The target is the ribosomal processing cysteine protease Prp from Erysipelotrichaceae.

Target sequence: MIYVYLNQKDRQIGSVKITGHADSTTETLDLVCAEVSAVSVGILNAIDTLCEGSCLIQMESGFVSIEVQSNSDTLQIILKTLVIQLETIINTNKKYIKMIRREV

Starting nanobody, numbered sequentially along the chain: QVKLEESGGGLVQAGGSLRLSCAASGRTFRIVITGWFRQTPGKERELVAAIYSMFGNTHYADSVKGRFTISRDNAKSTVYLQMNSLKPEDTAVYYCAAIGFPGLKEYWGPGTQVTVSS

Backbone model:
Amino acid sequence: MIYVYLNQKDRQIGSVKITGHADSTTETLDLVCAEVSAVSVGILNAIDTLCEGSCLIQMESGFVSIEVQSNSDTLQIILKTLVIQLETIINTNKKYIKMIRREV
Amino acid sequence: QVKLEESGGGLVQAGGSLRLSCAASGRTFRIVITGWFRQTPGKERELVAAIYSMFGNTHYADSVKGRFTISRDNAKSTVYLQMNSLKPEDTAVYYCAAIGFPGLKEYWGPGTQVTVSS
Repeated sequence: MIYVYLNQKDRQIGSVKITGHADSTTETLDLVCAEVSAVSVGILNAIDTLCEGSCLIQMESGFVSIEVQSNSDTLQIILKTLVIQLETIINTNKKYIKMIRREV
Repeated sequence: QVKLEESGGGLVQAGGSLRLSCAASGRTFRIVITGWFRQTPGKERELVAAIYSMFGNTHYADSVKGRFTISRDNAKSTVYLQMNSLKPEDTAVYYCAAIGFPGLKEYWGPGTQVTVSS
């Protein structure tokens, strides 16, 4: 099971956290993990290229964390794009991935 | 930034096993993918196996599927390649490589020789 934790305030994203593990006994979960990994790595590279230094990024096994340190309109577009892509994956994979939204 | 160091190479008879280790130091929390590559003289490096940091997804070259296993120990910042049922054609220099932030830069170890005798 993959969990996406989204913290927002006034429609501005403050953090995105993604947790979970691949399970080699479940081929569909492995595919969903590959999709989420591809989207997340692409967005992390976009943040690093277009908004260098704007986020505290942590990546460990089963955990990715993006915390906004220096906000901008460009960064928010990138983060909202990540959320839209994750929602796209969720819509066809609700058994394997879930988003948890928190207004802070 | 990130430094990689391989160990565990050596000489082994066909049908035998070896376990390679890749120890990472420095800013290892930024690593996205760790992989093993191999190269024989006069040929291009080829990907053998890779593991993703996020979910631990693995990928294997067709030539090693079912024989090799990549795994990761986050507490030790170490990635392993368990090589079973070794064949003479597995003889190569094996390189550990990592891709990480910022900029998805490539980091490479110096390589370790694996020799499989018939």

All structures and binding outcomes here are computational predictions, and none comes from an assay.

Problem: What does Y52->W/F55->L do in the nanobody's CDR2?

Solution: Predicted binding stays about the same, so the starting design remains the baseline. Y52 has no steady contact, whereas the larger W52 packs against the target's helix at S37, A38 and V41. L55 keeps the backbone hydrogen bond to target A22 but loses the ring's contacts with I2, I18 and H21. The gain and loss may cancel.

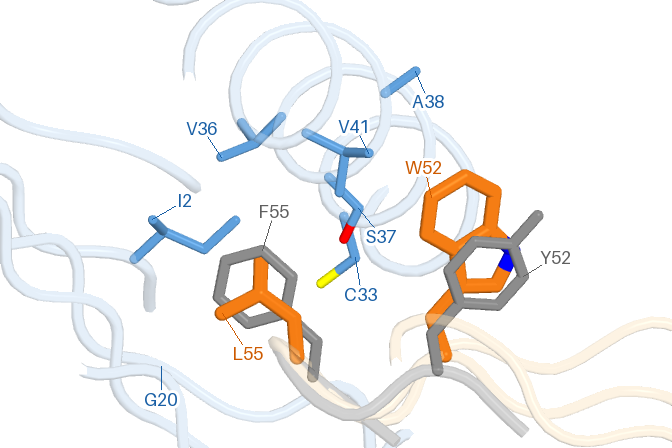
Y52->W/F55->L near target C33, V36, S37 and V41, with old side chains gray, new ones orange and target residues blue. Here and below, any dashes link polar atoms that lie close in one sampled model; the text goes by what most predictions agree on, which may be fewer bonds.

Problem: How does the CDR2 mutation M54->F fare?

Solution: It is predicted to weaken binding. M54 lies against target I18, S37, S40 and V64, and its backbone hydrogen-bonds to G62. The mutant has no reliable pose, perhaps because a rigid ring fits this arrangement less easily than flexible methionine.

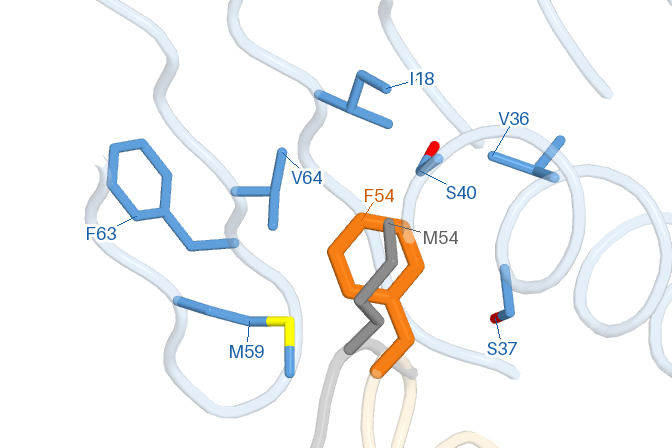
M54->F among target I18, S37, S40 and V64.

Problem: What happens with G103->R in CDR3?

Solution: The ranking is essentially unchanged, and the baseline stands. G103 makes a backbone hydrogen bond to target D48. Arginine could pair with that acid, but here it only grazes N45 and D48, and the hydrogen bond is gone.

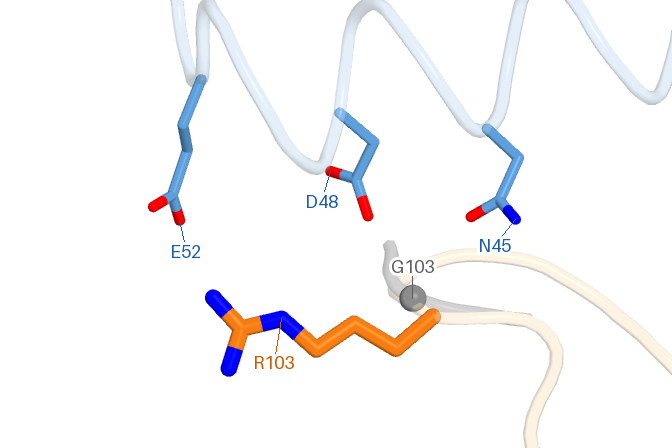
G103->R beside target N45, D48 and E52.

Problem: What comes of I31->V/F55->R, in CDR1 and CDR2?

Solution: This mutant ranks worse, and its placement is uncertain. I31 only brushes target M59, while F55 sits among largely nonpolar residues, including target I2, I18, C33 and V36. Burying a charge there is the likelier problem, though the two mutations are not separated.

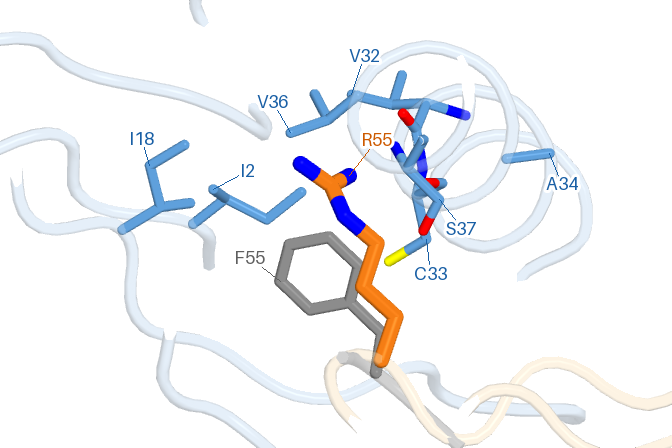
F55->R laid onto the baseline's pose, near target I2, I18, C33 and V36.

Problem: How do the CDR2 mutations Y52->W/M54->F behave together?

Solution: Computed binding holds level, and neither is kept. W52 again reaches target S37, A38 and V41. F54 keeps the backbone bond to G62 and swaps methionine's I18 contact for V41, while the nanobody's R72 gains a hydrogen bond to target S61. Since M54->F alone ranks worse, tryptophan appears to compensate, possibly by steadying the loop.

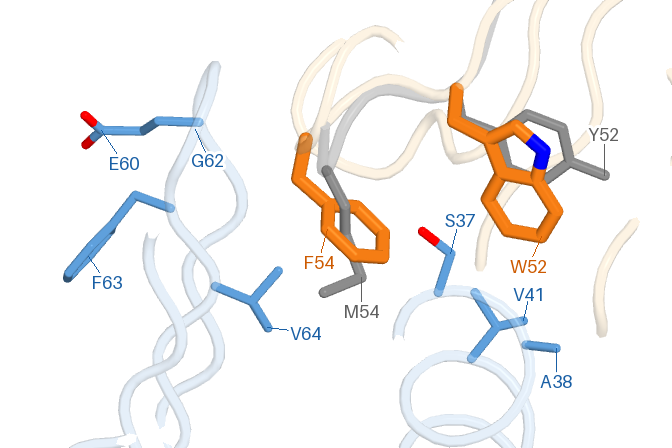
Y52->W/M54->F near target S37, A38, V41 and V64.

Problem: What is the effect of F29->L/P102->L, in CDR1 and CDR3?

Solution: The pair is expected to hurt, and no dependable pose emerges. F29 only skims target I57 and M59, and P102 skims D48, so contacts explain little. The ring or the stiff proline may help shape its own loop.

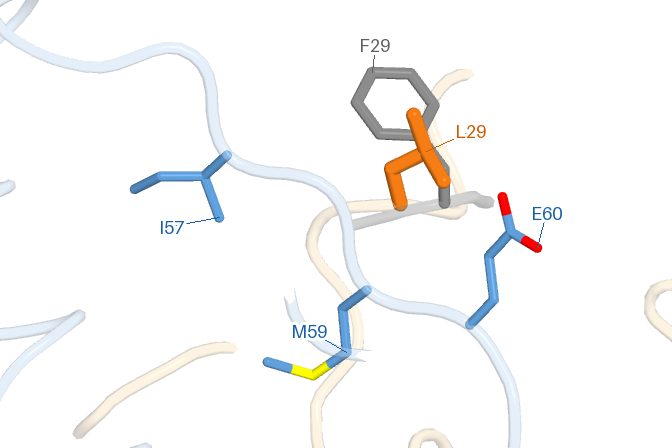
F29->L laid onto the baseline's pose, beside target I57, M59 and E60.

Problem: Where does Y52->W/N57->G in CDR2 lead?

Solution: The mutant is predicted to bind more tightly and becomes the baseline. W52 replaces a tyrosine without steady contacts and covers target A34, S37, A38 and V41, small side chains that suit a broad ring. Position 57 touches the target only lightly around D30, C33 and A34, before and after.

The neighbors shift too: the nanobody's F55 gains target T19, S37 and G62, while its M54 leaves I18, S37 and S40. Glycine may give the loop freedom to resettle around the tryptophan, though it is not tested alone.

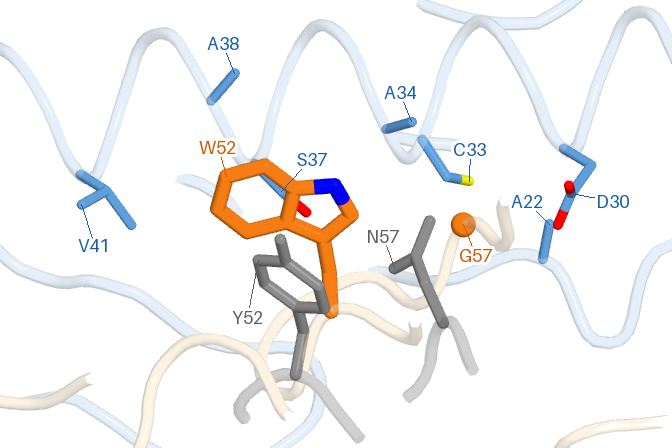
Y52->W/N57->G along target D30, C33, A34, S37, A38 and V41.

Problem: What about G57->N/F101->M, in CDR2 and CDR3?

Solution: Computed binding goes down. F101 spans target V41, L44, N45 and M59, but the slimmer methionine keeps only L44 and N45. The restored N57 makes just glancing contacts, and the nanobody's W52 loses target A34. A new salt bridge from its R30 to target D48 does not make up the difference, and either mutation could be responsible.

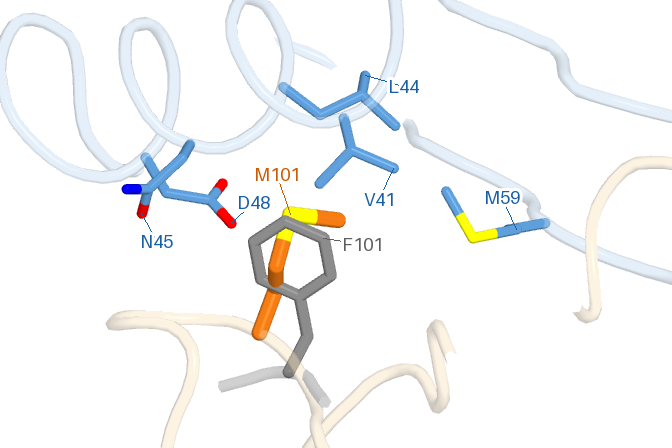
F101->M near target V41, L44, N45 and M59.

Problem: How does V32->E/S53->D, in CDR1 and CDR2, compare with the baseline?

Solution: It ranks far worse, with no convincing placement. V32 rests on target V41, and S53 lightly touches S61. One acid replaces a hydrophobic contact and the other would sit near the target's acidic E60, so both are plausible liabilities.

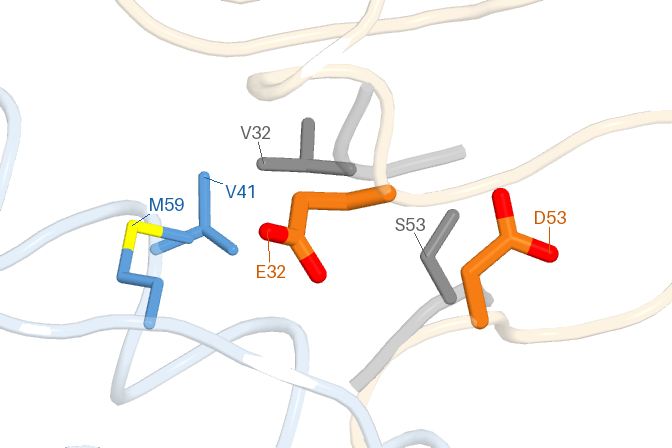
V32->E/S53->D near target V41 and M59.

Problem: What follows from V32->Q/G57->R, in CDR1 and CDR2?

Solution: Predicted binding falls sharply, and the pose is unresolved. Glutamine puts a polar group where valine meets target V41. Arginine might seem a match for target D30, but it needs much more room than G57, which already brushes D30, C33 and A34. Either change could disrupt the fit.

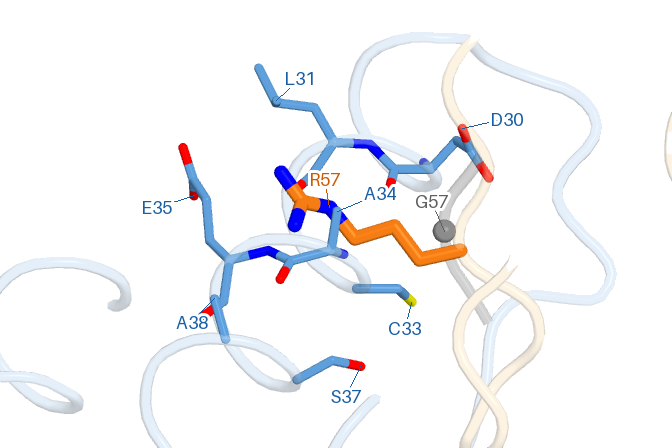
G57->R laid onto the baseline's pose, near target D30, C33 and A34.

Problem: What does F55->L do by itself in the current CDR2?

Solution: The mutant is predicted to bind far more weakly. F55 now contacts target I18, T19, V36, S37, G62, F63 and V64, and with leucine the model finds no trustworthy pose. This version of the loop seems to depend on the ring, although the same swap, paired with Y52->W, left the starting design's rank unchanged.

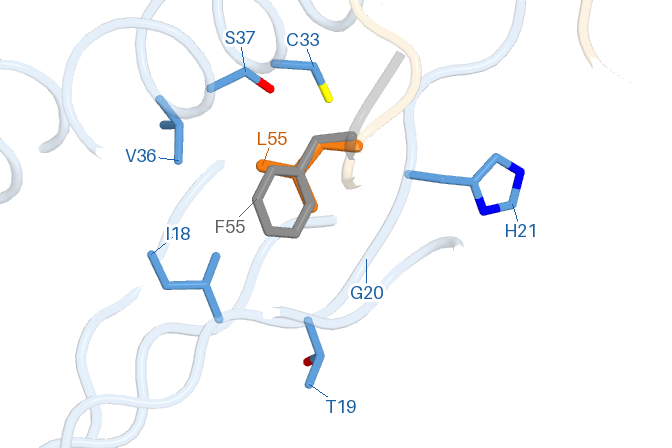
F55->L among target I18, T19, V36 and S37.

Problem: How does V32->T/G57->L, in CDR1 and CDR2, turn out?

Solution: It is predicted to weaken binding. Threonine, shaped like valine, keeps target V41 and adds M59. Leucine turns glycine's light touch into packing on target A22, D30, C33 and A34. However, the nanobody's W52 loses target A34, A38 and V41, which suggests that bulk at 57 displaces more valuable packing. Threonine's polarity may also contribute.

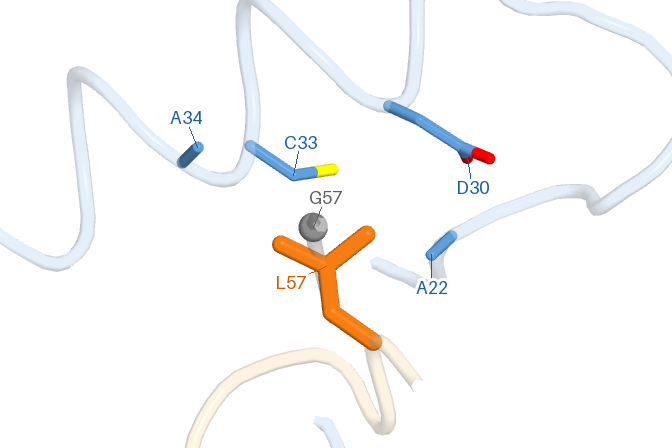
G57->L beside target A22, D30, C33 and A34.

Problem: What happens with R30->M/F55->Q, in CDR1 and CDR2?

Solution: Computed binding drops steeply, leaving the pose in doubt. R30 has no steady target contact, so suspicion falls mainly on position 55. Glutamine's polar amide is probably a poor partner for target I18, V36, F63 and V64, which surround F55.

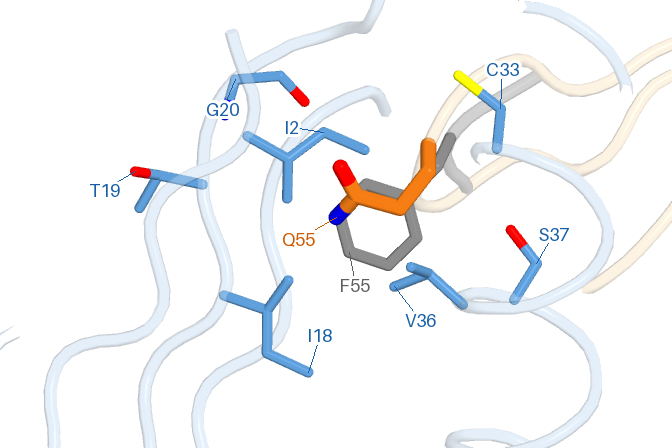
F55->Q near target I18, T19, V36 and S37.

Problem: What does M54->F do in a CDR2 carrying W52 and G57?

Solution: Here it is expected to help, and it joins the baseline. M54 now rests on target M59 and V64. Phenylalanine retains both, keeps the backbone bond to G62 and adds E60. The nanobody's R72 also gains a hydrogen bond to the backbone of target A22 and a salt bridge with D23.

The same mutation ranks worse in the starting design. Position 54 has since moved from the target's helix toward its strands, where a ring may have more room.

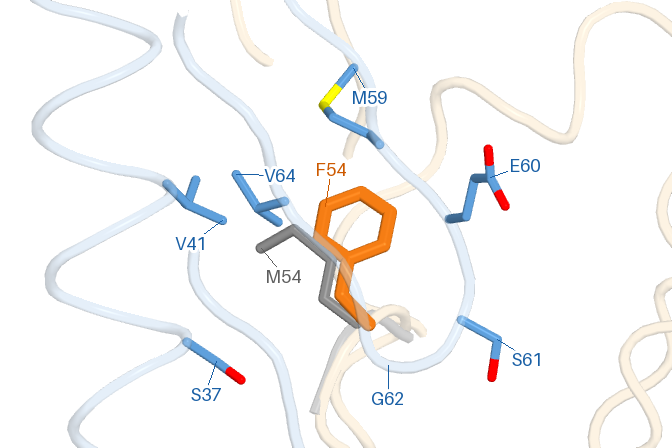
M54->F beside target M59, E60, G62 and V64.

Problem: What is the result of W52->Y/F55->W in CDR2?

Solution: The mutant ranks far worse and cannot be placed with confidence. Tyrosine removes the tryptophan covering target A34, S37, A38 and V41. Meanwhile, W55 may be too large for the space F55 occupies among target I18, V36, F63 and V64. Their separate effects are unknown.

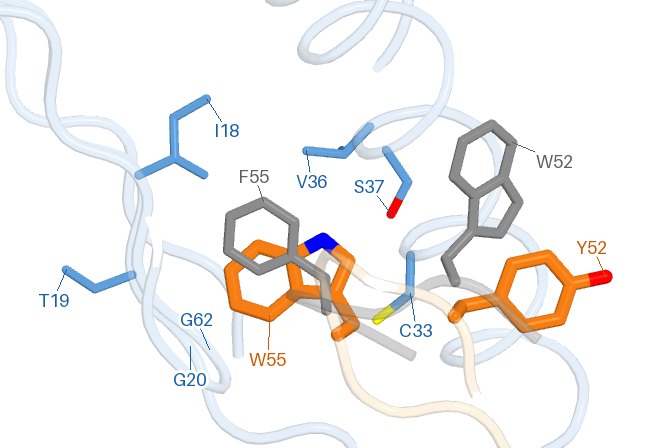
W52->Y/F55->W near target I18, V36, S37 and G62.

Problem: How does CDR3 respond to I99->L/G103->R?

Solution: The pair is predicted to strengthen binding and is carried forward. Where G103 only grazes target D48, R103 packs against it, forms hydrogen bonds with it, and makes salt bridges with both D48 and E52. Position 99 has no steady target contact with either side chain.

Charge pairing is an attractive explanation, but G103->R alone makes no difference in the starting design. L99 or the altered CDR2 may help position the arginine.

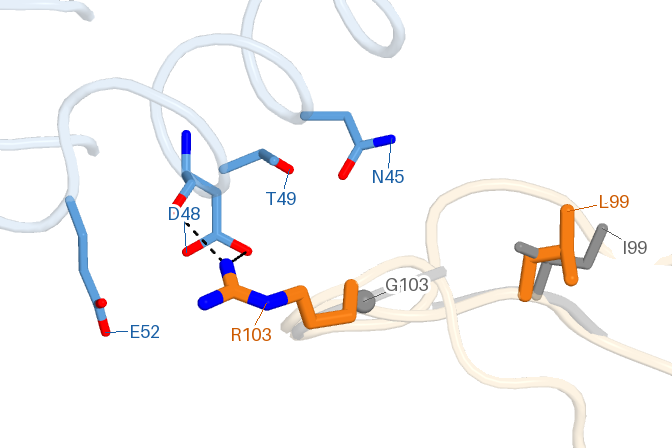
I99->L/G103->R near target N45, D48, T49 and E52.

Problem: What does K105->R do in CDR3?

Solution: Predicted binding is about the same, so K105 stays. Both side chains are positive and neither makes steady contact with the target, leaving little for the swap to change.

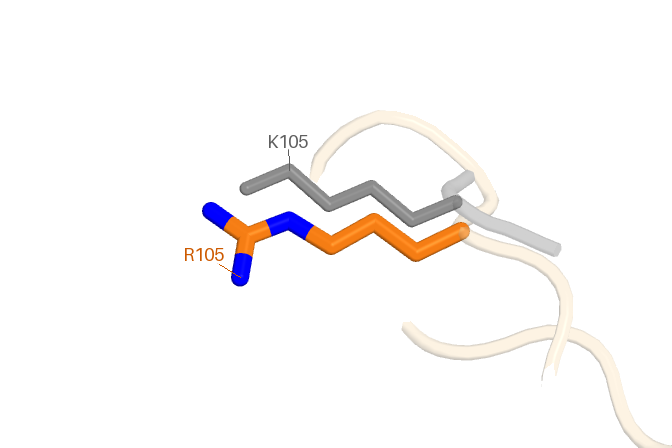
K105->R, with no target residue close enough to draw.

Problem: How does F55->L/G100->V, in CDR2 and CDR3, perform?

Solution: Computed binding goes up, and both mutations are kept. L55 holds the ring's contacts with target I18, F63 and V64, gives up T19, V36 and G62, and adds S37. Position 100 has no steady target contact before or after, but the neighboring F101 trades target N45 for D48 and I57.

Valine may stiffen CDR3 in a useful shape, and the nanobody's F54 may make leucine acceptable where it ranked far worse beside M54. The contacts do not settle which mutation deserves credit.

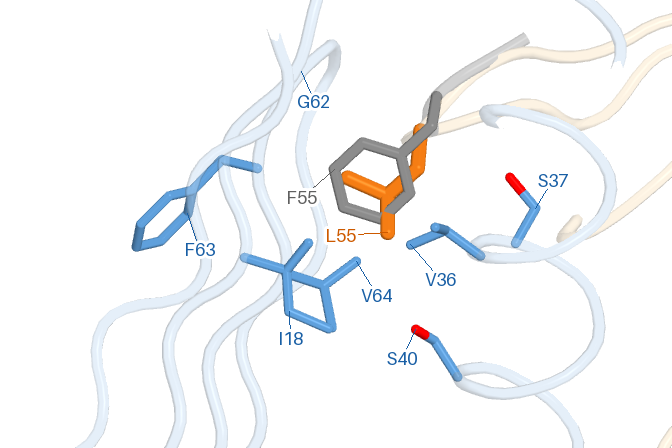
F55->L among target I18, S37, F63 and V64.

This last mutant is the best overall. It carries Y52->W/M54->F/F55->L/N57->G/I99->L/G100->V/G103->R, has a confidently modelled interface and ranks far better than the starting design.

Final sequence: QVKLEESGGGLVQAGGSLRLSCAASGRTFRIVITGWFRQTPGKERELVAAIWSFLGGTHYADSVKGRFTISRDNAKSTVYLQMNSLKPEDTAVYYCAALVFPRLKEYWGPGTQVTVSS

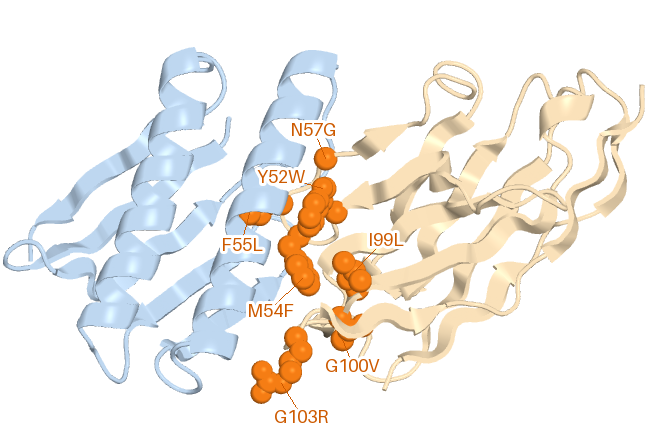
The whole final complex, with the target pale blue, the nanobody pale orange and side chains that differ from the start as orange spheres.

Against Prp, the predictions favor a nanobody that covers the helix and neighboring strands with nonpolar side chains. In CDR2, that means tryptophan at 52 over target A34 to V41, together with glycine at 57. In that setting, phenylalanine suits position 54, beside target M59 and E60. Position 55 takes phenylalanine or, depending on the rest of the design, leucine against target I18, F63 and V64. Hydrogen bonds complete the fit, from the nanobody's F54, G56, T58 and N74 to target G62, S37, D30 and S61, respectively.

Elsewhere, the favored design keeps V32 and L104 on target V41, and an aromatic F101 on target L44, I57 and M59. Its R103 meets the target's acidic D48 and E52, with L99 and V100 possibly supporting the loop.

The predictions argue against polar or charged side chains at 32 and 55, an acid at 53, tryptophan at 55 and bulk at 57, although all of these are tested only in pairs. They also favor judging mutations in context, since M54->F, F55->L and G103->R each fare differently as the rest of the nanobody changes.